The target is a methyltransferase family protein from Wenjunlia tyrosinilytica, possibly a single domain of it: MKPDAVTTAGDAKGQTATSFAPEASDADPPSPNAIFELTSAYRASRVLTAAVELDLFGMLAAGPAGEERIREELGLHPRGAGDFLDALVVLGLLERADGEYRNSPLSARYLDRGQPTYLGGCAELSASTVFPAWARLTTALRTGEPQVEPPSDDTRGRIRQEDPDRFRRFLSSMDAVNGRLAEELARCVDWSRYG

The starting binder is a 120-residue nanobody (VHH): DVQLVESGGGLVQPGGSLRLSCAASGDLGLILAIGWYRQAPGKQRELVATIRLVGGPKYADSVKGRFTISRDNAKNTVYLQMNSLRPEDTAVYYCNAIVLGDFVSLYDYWGQGTLVTVSS

Predicted complex (target, then binder):
Amino acid sequence: MKPDAVTTAGDAKGQTATSFAPEASDADPPSPNAIFELTSAYRASRVLTAAVELDLFGMLAAGPAGEERIREELGLHPRGAGDFLDALVVLGLLERADGEYRNSPLSARYLDRGQPTYLGGCAELSASTVFPAWARLTTALRTGEPQVEPPSDDTRGRIRQEDPDRFRRFLSSMDAVNGRLAEELARCVDWSRYG
Amino acid sequence: DVQLVESGGGLVQPGGSLRLSCAASGDLGLILAIGWYRQAPGKQRELVATIRLVGGPKYADSVKGRFTISRDNAKNTVYLQMNSLRPEDTAVYYCNAIVLGDFVSLYDYWGQGTLVTVSS
Repeated sequence: MKPDAVTTAGDAKGQTATSFAPEASDADPPSPNAIFELTSAYRASRVLTAAVELDLFGMLAAGPAGEERIREELGLHPRGAGDFLDALVVLGLLERADGEYRNSPLSARYLDRGQPTYLGGCAELSASTVFPAWARLTTALRTGEPQVEPPSDDTRGRIRQEDPDRFRRFLSSMDAVNGRLAEELARCVDWSRYG
Repeated sequence: DVQLVESGGGLVQPGGSLRLSCAASGDLGLILAIGWYRQAPGKQRELVATIRLVGGPKYADSVKGRFTISRDNAKNTVYLQMNSLRPEDTAVYYCNAIVLGDFVSLYDYWGQGTLVTVSS
């Protein structure tokens, strides 16, 4: 099977038609691509966490859907929606057939809120709290201080009031994940202030 | 941009081996999948093997056990080791990379292709 979801045309760079050109020698300087991959690595995580924030996998738990229906249900602008969904297919989080998307086995097990193995609460926390804290890593290294604003009692109450299901999903994800991961998350968030 | 330069094609006897190389370069950053497709005369382009960021190597059924895809991160080069070649493996082999760019733009890059001929 060809990867149908990713056959969209991109620019073929102006490489000459030299099918038998000599292989590049080992004397060439090392490629900078490892650096570019490291600096861009967050993009795949943001695609995953955006899909979780949108509840895309929960929507698709009811059955496959085409792009138009997904856009309508989730309030997505047409610009970029197709590429977003196709990126999820290439990442192995969705499958595409006959113009429709469905959850992959991986997403159906771990990103569908109806499953006891749901891990999407960790993805939601990553997007809202952990990524911003990591964006301040240089400051943390220079000061030795956590870079996450501790939530006030008002902030905790507002989070529960505004999205109690999100808070419940986070707690369920902590229960499903080893306590060591919870300790790693606690280093970025001062849980002692949450009680 | 990702730029793909293929090499290693040629004429080989049935049962022989070839190694294709695809040197990837550019500054776009995140490659979600990189690998090889082929197109025989009169046929549609088909997947041969790809290395996915998530999930690792994937092979067409017709080449499993005979072909091995690998990547040298230091050289940013993807290899296709083709063993036990058959006349039906005769095709133009294309390197393909799927790259996630800014603002969730998905780019599908192709090399120019390298001809592999397996003559009986």

The site is mostly helical and draws on two stretches of the target, roughly N33 to V47 and G80 to G92. At the outset, the binder's CDR1 lies against target F36, S40, A41, A44, A87 and V90, CDR2 reaches target L91, and CDR3 meets target R43, D83, F84, D86, A87 and V90. Residues are numbered sequentially along each chain, without an antibody numbering scheme, and all mutations are in the binder. Every structure and binding effect described here is computed, not measured.

L28F+G101S is expected to reduce affinity relative to the starting design. Binder L28 has no steady contact, and phenylalanine only grazes target N33, while serine at 101 remains as marginal to target R43 as glycine was. The pose shifts, but the contacts do not reveal which mutation is responsible for the loss.

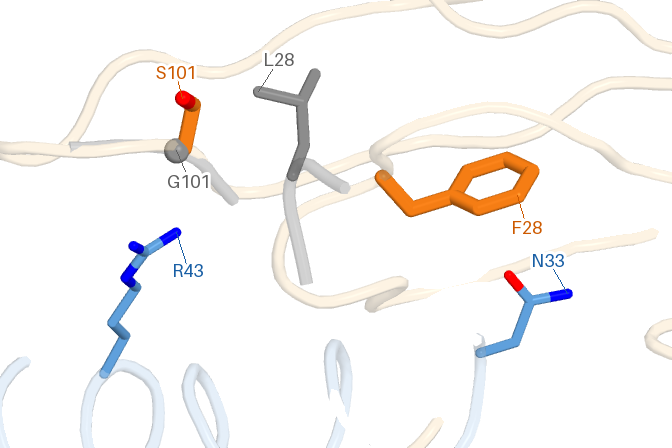
L28F+G101S near target N33 and R43, with old side chains in gray, new ones in orange and target residues in blue. Here and below, any dashes link polar atoms that lie close in one sampled model; the text counts only contacts that most of the models share.

A33L is predicted to be severely damaging. The alanine just brushes target V90, and with leucine the binder can no longer be placed reliably. There may be too little room for the larger side chain, either against the target or within the nanobody.

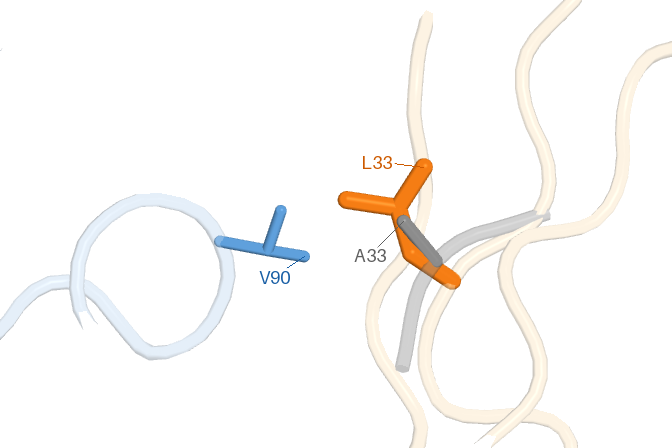
A33L laid onto the earlier design's pose, beside target V90.

G26L+K58R leaves predicted binding about the same. Where glycine skims target F36, leucine packs against target N33 and E37 and forms a backbone hydrogen bond to N33. Neither residue at 58 makes a steady contact. The shifted pose adds backbone bonds elsewhere but separates binder V54 from target L91, so gains and losses may cancel. The starting design remains the current lead.

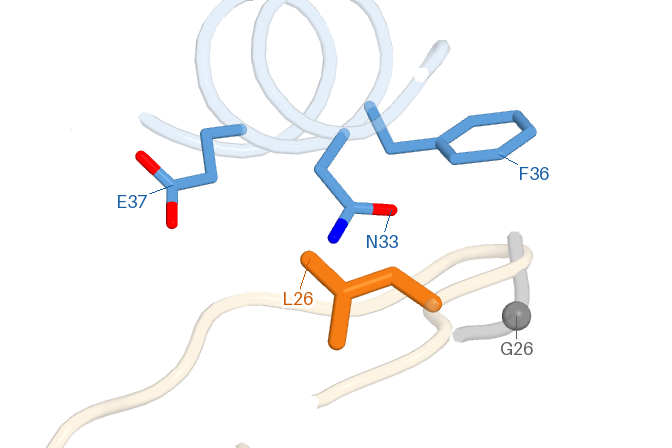
G26L with target N33, F36 and E37.

L100Q+D102G comes out behind in the prediction. In the current lead, CDR3 holds target R43 through the packing and backbone hydrogen bond of L100 and a salt bridge from D102. The variant has no dependable pose, plausibly because it gives up both a hydrophobic side chain and the arginine's charge partner.

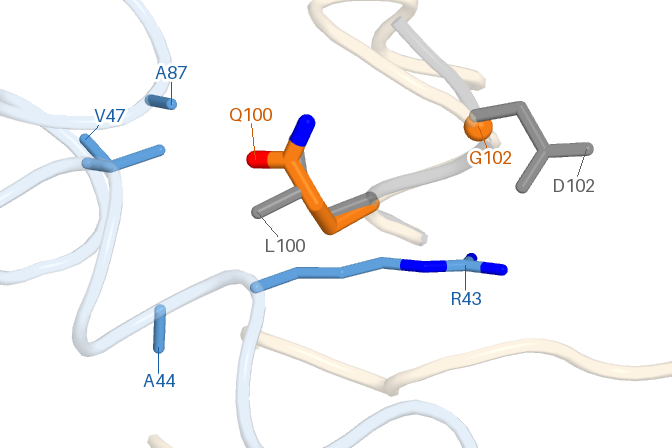
L100Q+D102G with target R43, A44, V47 and A87.

S105Y+L106K is predicted to be tolerated, with no real gain, and is not kept. Serine at 105 hardly reaches target D83, whereas tyrosine rests on target R79. Lysine at 106 loses leucine's contact with target A87 but preserves the backbone bond to D83 and the packing on D83 and D86, probably through its long aliphatic stem. The pose moves and picks up contacts with target G80 and L91, which may compensate.

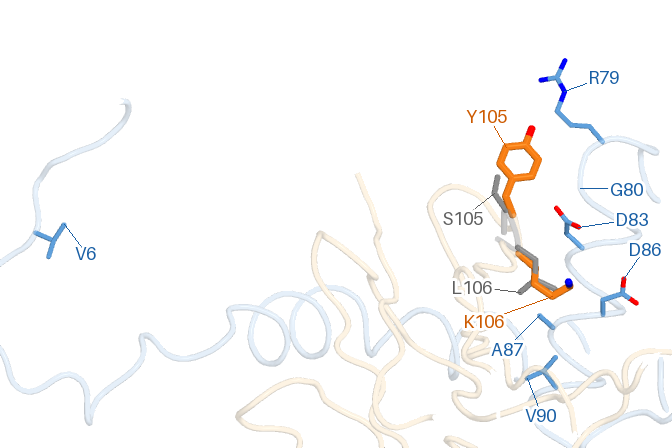
S105Y+L106K with target R79, D83, D86, A87 and nearby residues.

With D27N, expected affinity is essentially unchanged, and the current lead stands. Both side chains lie against target F36 despite a shift in pose, suggesting that this contact does not need the negative charge.

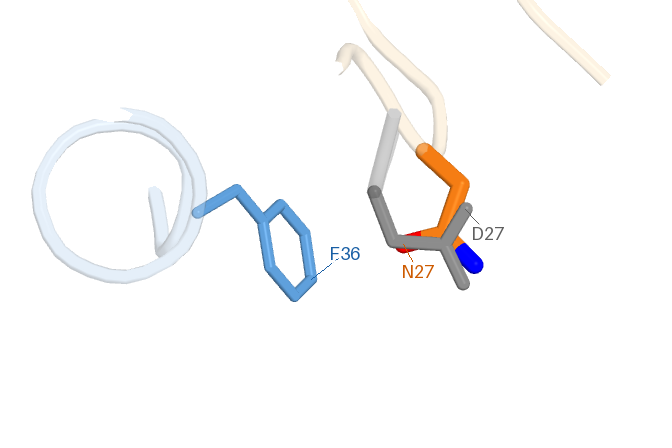
D27N beside target F36.

G55L is expected to enhance affinity and becomes the current lead. This CDR2 glycine has no steady contact, but leucine reaches target G92 as the pose adjusts. A target glycine leaves its backbone exposed, and a nonpolar side chain covering it probably extends the interface at little cost.

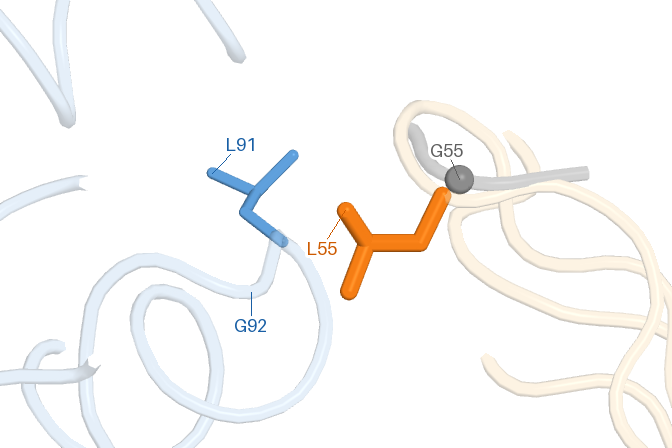
G55L with target L91 and G92.

L30Q+V104P comes out ahead of that design in the prediction, and both mutations are carried forward. Binder L30 packs along target S40, A41, R43 and A44, with a backbone bond to S40. Glutamine lacks that bond but keeps most of the packing and hydrogen-bonds to the target backbone at A41, R43 and A44. Proline at 104 sits on target F84 as valine did, while binder D27 leaves target F36. The amide's bonds are the likeliest source of the gain, although the two mutations are not tested separately.

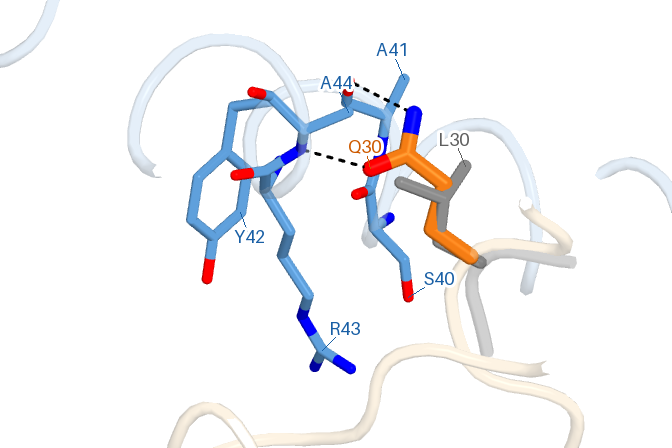
L30Q against target S40, A41, Y42, R43 and A44.

L106D is predicted to diminish binding sharply. Leucine packs on target D83, D86 and A87 and makes a backbone bond to D83. Aspartate forfeits these contacts and brings its negative charge close to D83. Repulsion and lost packing probably outweigh the contacts that the shifted pose gains at target S40 and L91.

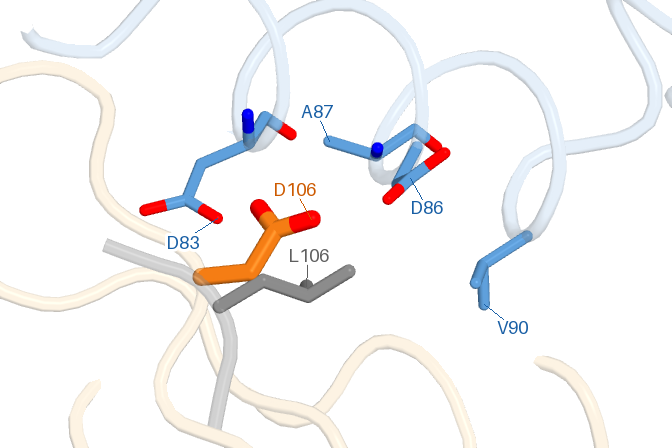
L106D with target D83, D86, A87 and V90.

I98L+D102N+L106R falls far behind the current lead in the prediction. Position 98 still packs on target V90. Arginine at 106 forms a salt bridge with target D86 but loses the backbone bond to D83 and the contact with A87, and asparagine at 102 reduces the salt bridge with target R43 to a glancing contact. The pose also shifts. No one mutation can be blamed, but the new ion pair does not appear to repay these losses.

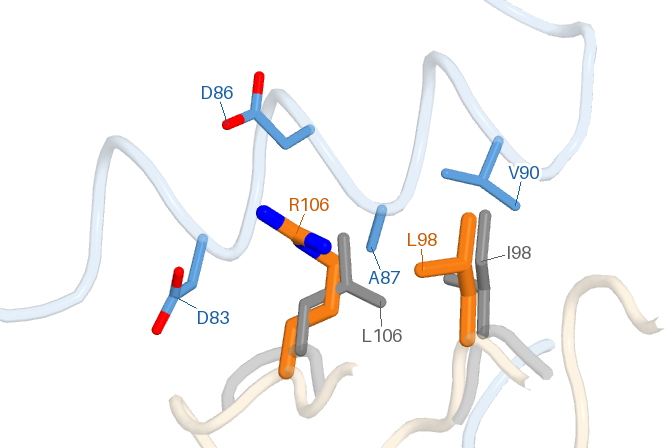
I98L and L106R with target D83, D86, A87 and V90.

I98F+P104I is predicted to boost binding, and the pair joins the current lead. Each position keeps its partner, target V90 for 98 and target F84 for 104, and the larger hydrophobic side chains may cover them more fully. Binder G29 and Q30 also gain backbone bonds to target S40, so the benefit may extend beyond either mutated position.

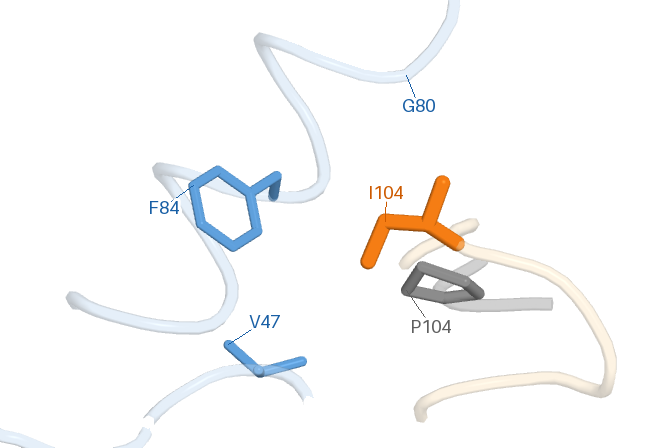
P104I with target V47, G80 and F84, the old binder laid onto the new pose.

D108T is expected to reduce affinity. Neither side chain contacts the target steadily, so direct contacts offer no explanation. The backbone bond from binder Q30 to target S40 disappears, hinting at an indirect effect.

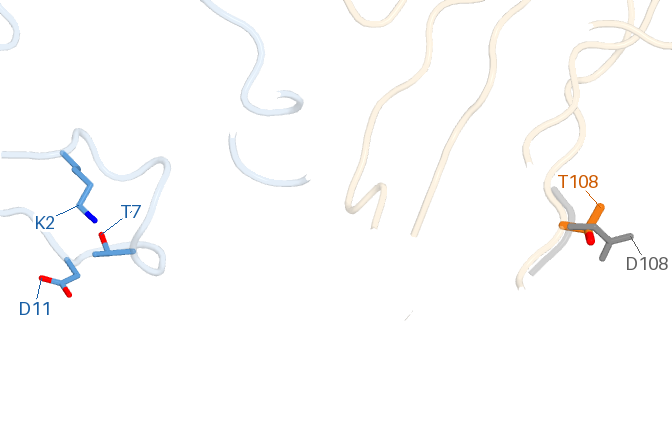
D108T with target K2, T7 and D11.

For L32F, the prediction is strongly damaging. Leucine sits on a hydrophobic patch formed by target A87, V90 and L91, and phenylalanine keeps all three contacts while adding target A44. Touching more residues is no guarantee of a better fit, and the rigid ring may be too bulky for this space.

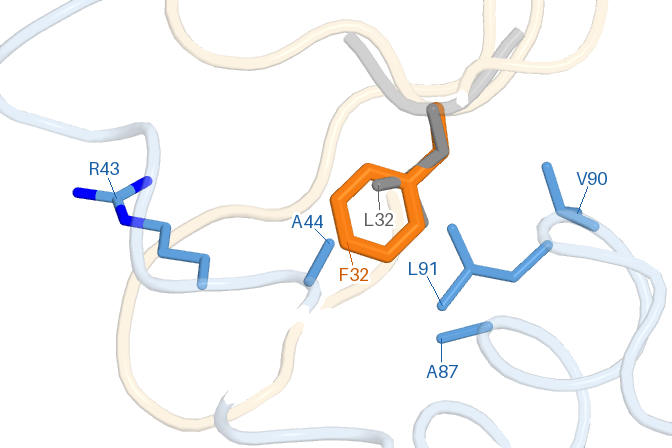
L32F with target R43, A44, A87, V90 and L91.

G29T is predicted to diminish binding. The glycine makes a backbone bond to target S40, whereas threonine, in a shifted pose, only brushes target F36, E37, S40 and R43. A branched side chain probably keeps CDR1 from approaching the helix as closely.

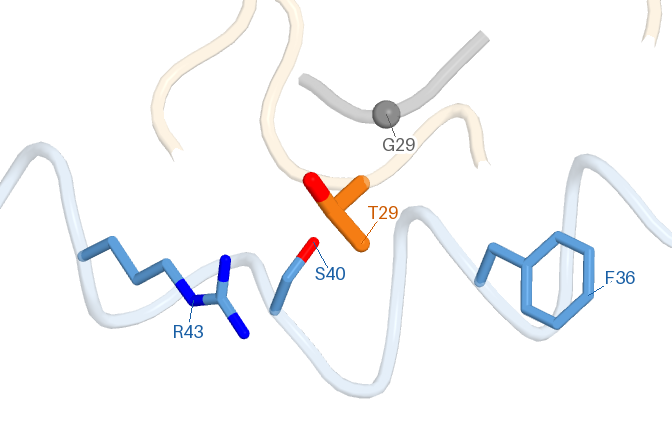
G29T with target F36, S40 and R43.

S105R+L106G is expected to reduce affinity greatly. Arginine replaces a serine that scarcely meets target D83 and puts a positive charge near target R79. Glycine at 106 retains the backbone bond to D83 but has no side chain to pack on D83 and D86. Binder G29 and Q30 lose their bonds to target S40 as well. Repulsion and lost packing may both contribute.

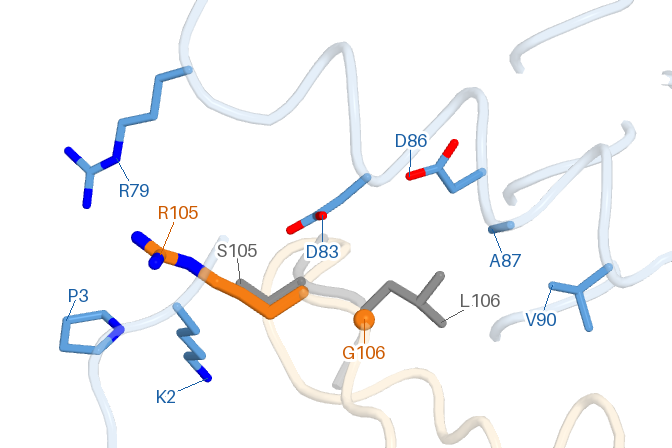
S105R+L106G with target R79, D83, D86, A87 and nearby residues.

L28H+V54I+S105E is predicted to be advantageous and becomes the current lead. Binder L28, by now resting on target N33, gives way to a histidine that packs on target F36 and E37, and the shifted pose returns binder D27 to F36. Positions 54 and 105 stay at the fringes of target L91 and D83, respectively. Histidine, able to suit both an aromatic and an acidic neighbor, shows the clearest change in contacts, but its contribution is not isolated.

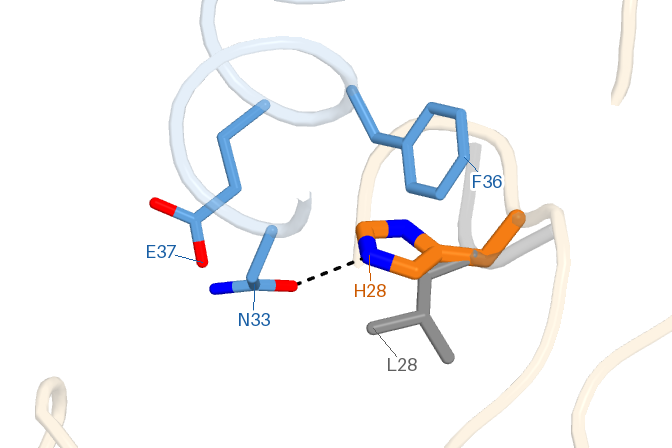
L28H with target N33, F36 and E37.

L53R+G101A is predicted to diminish binding severely. Leucine at 53 lightly touches target A44 and L91, while arginine forms a salt bridge with target E37. Alanine at 101 loses the backbone bond that glycine makes to target R43, and as the pose shifts, binder Q30 loses its bond to the R43 backbone too. The weakened hold on R43 may outweigh the new salt bridge, though either mutation could be the cause.

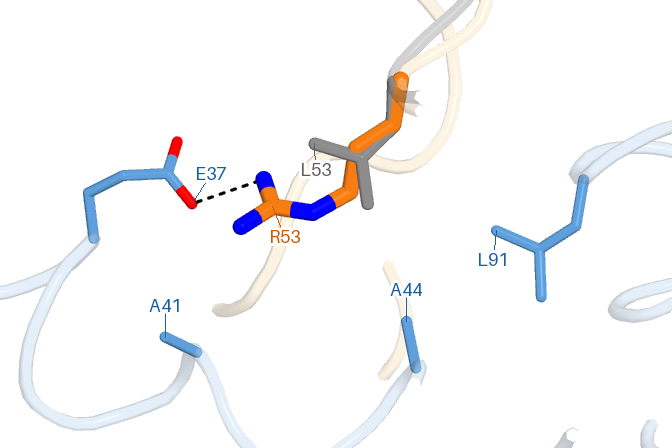
L53R with target E37, A41, A44 and L91.

The best design overall carries L28H+L30Q+V54I+G55L+I98F+V104I+S105E, with position 104 reached by way of proline. It comes out far ahead of the start in the prediction, and its interface is modelled with confidence.

Its sequence is: DVQLVESGGGLVQPGGSLRLSCAASGDHGQILAIGWYRQAPGKQRELVATIRLILGPKYADSVKGRFTISRDNAKNTVYLQMNSLRPEDTAVYYCNAFVLGDFIELYDYWGQGTLVTVSS

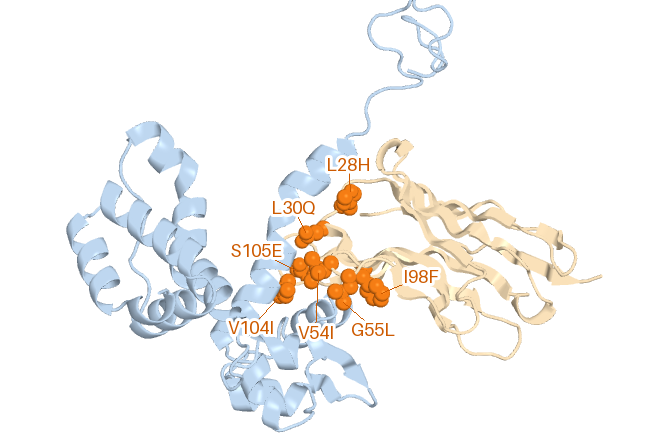
The final complex, with the target in pale blue, the binder in pale orange and side chains that differ from the start as orange spheres.

Against this target, the predictions favor a binder that combines close hydrogen bonding along the S40 to A44 helix with hydrophobic packing from F84 to G92. On the first surface, the preferred binder has glycine at 29, glutamine at 30 to bond to the target backbone, and histidine at 28 against target F36 and E37. Binder L100, G101 and D102 hold target R43 through packing, backbone bonds and a salt bridge, and every variant altering them falls behind, although always with more than one mutation present.

On the second surface, the predictions favor nonpolar side chains of suitable size: leucine at 32 on target A87, V90 and L91, leucine at 55 on G92, phenylalanine at 98 on V90 and isoleucine at 104 on F84. Position 106 appears to need both side-chain packing and its backbone bond to target D83, which leucine supplies and lysine preserves in one paired variant. The changes to avoid are added bulk at binder 29, 32 and 33, an acid at 106, and probably a positive charge at 105 near target R79. Removing D108 is also disfavored, and new salt bridges do not rescue the variants that give up established bonds to target R43.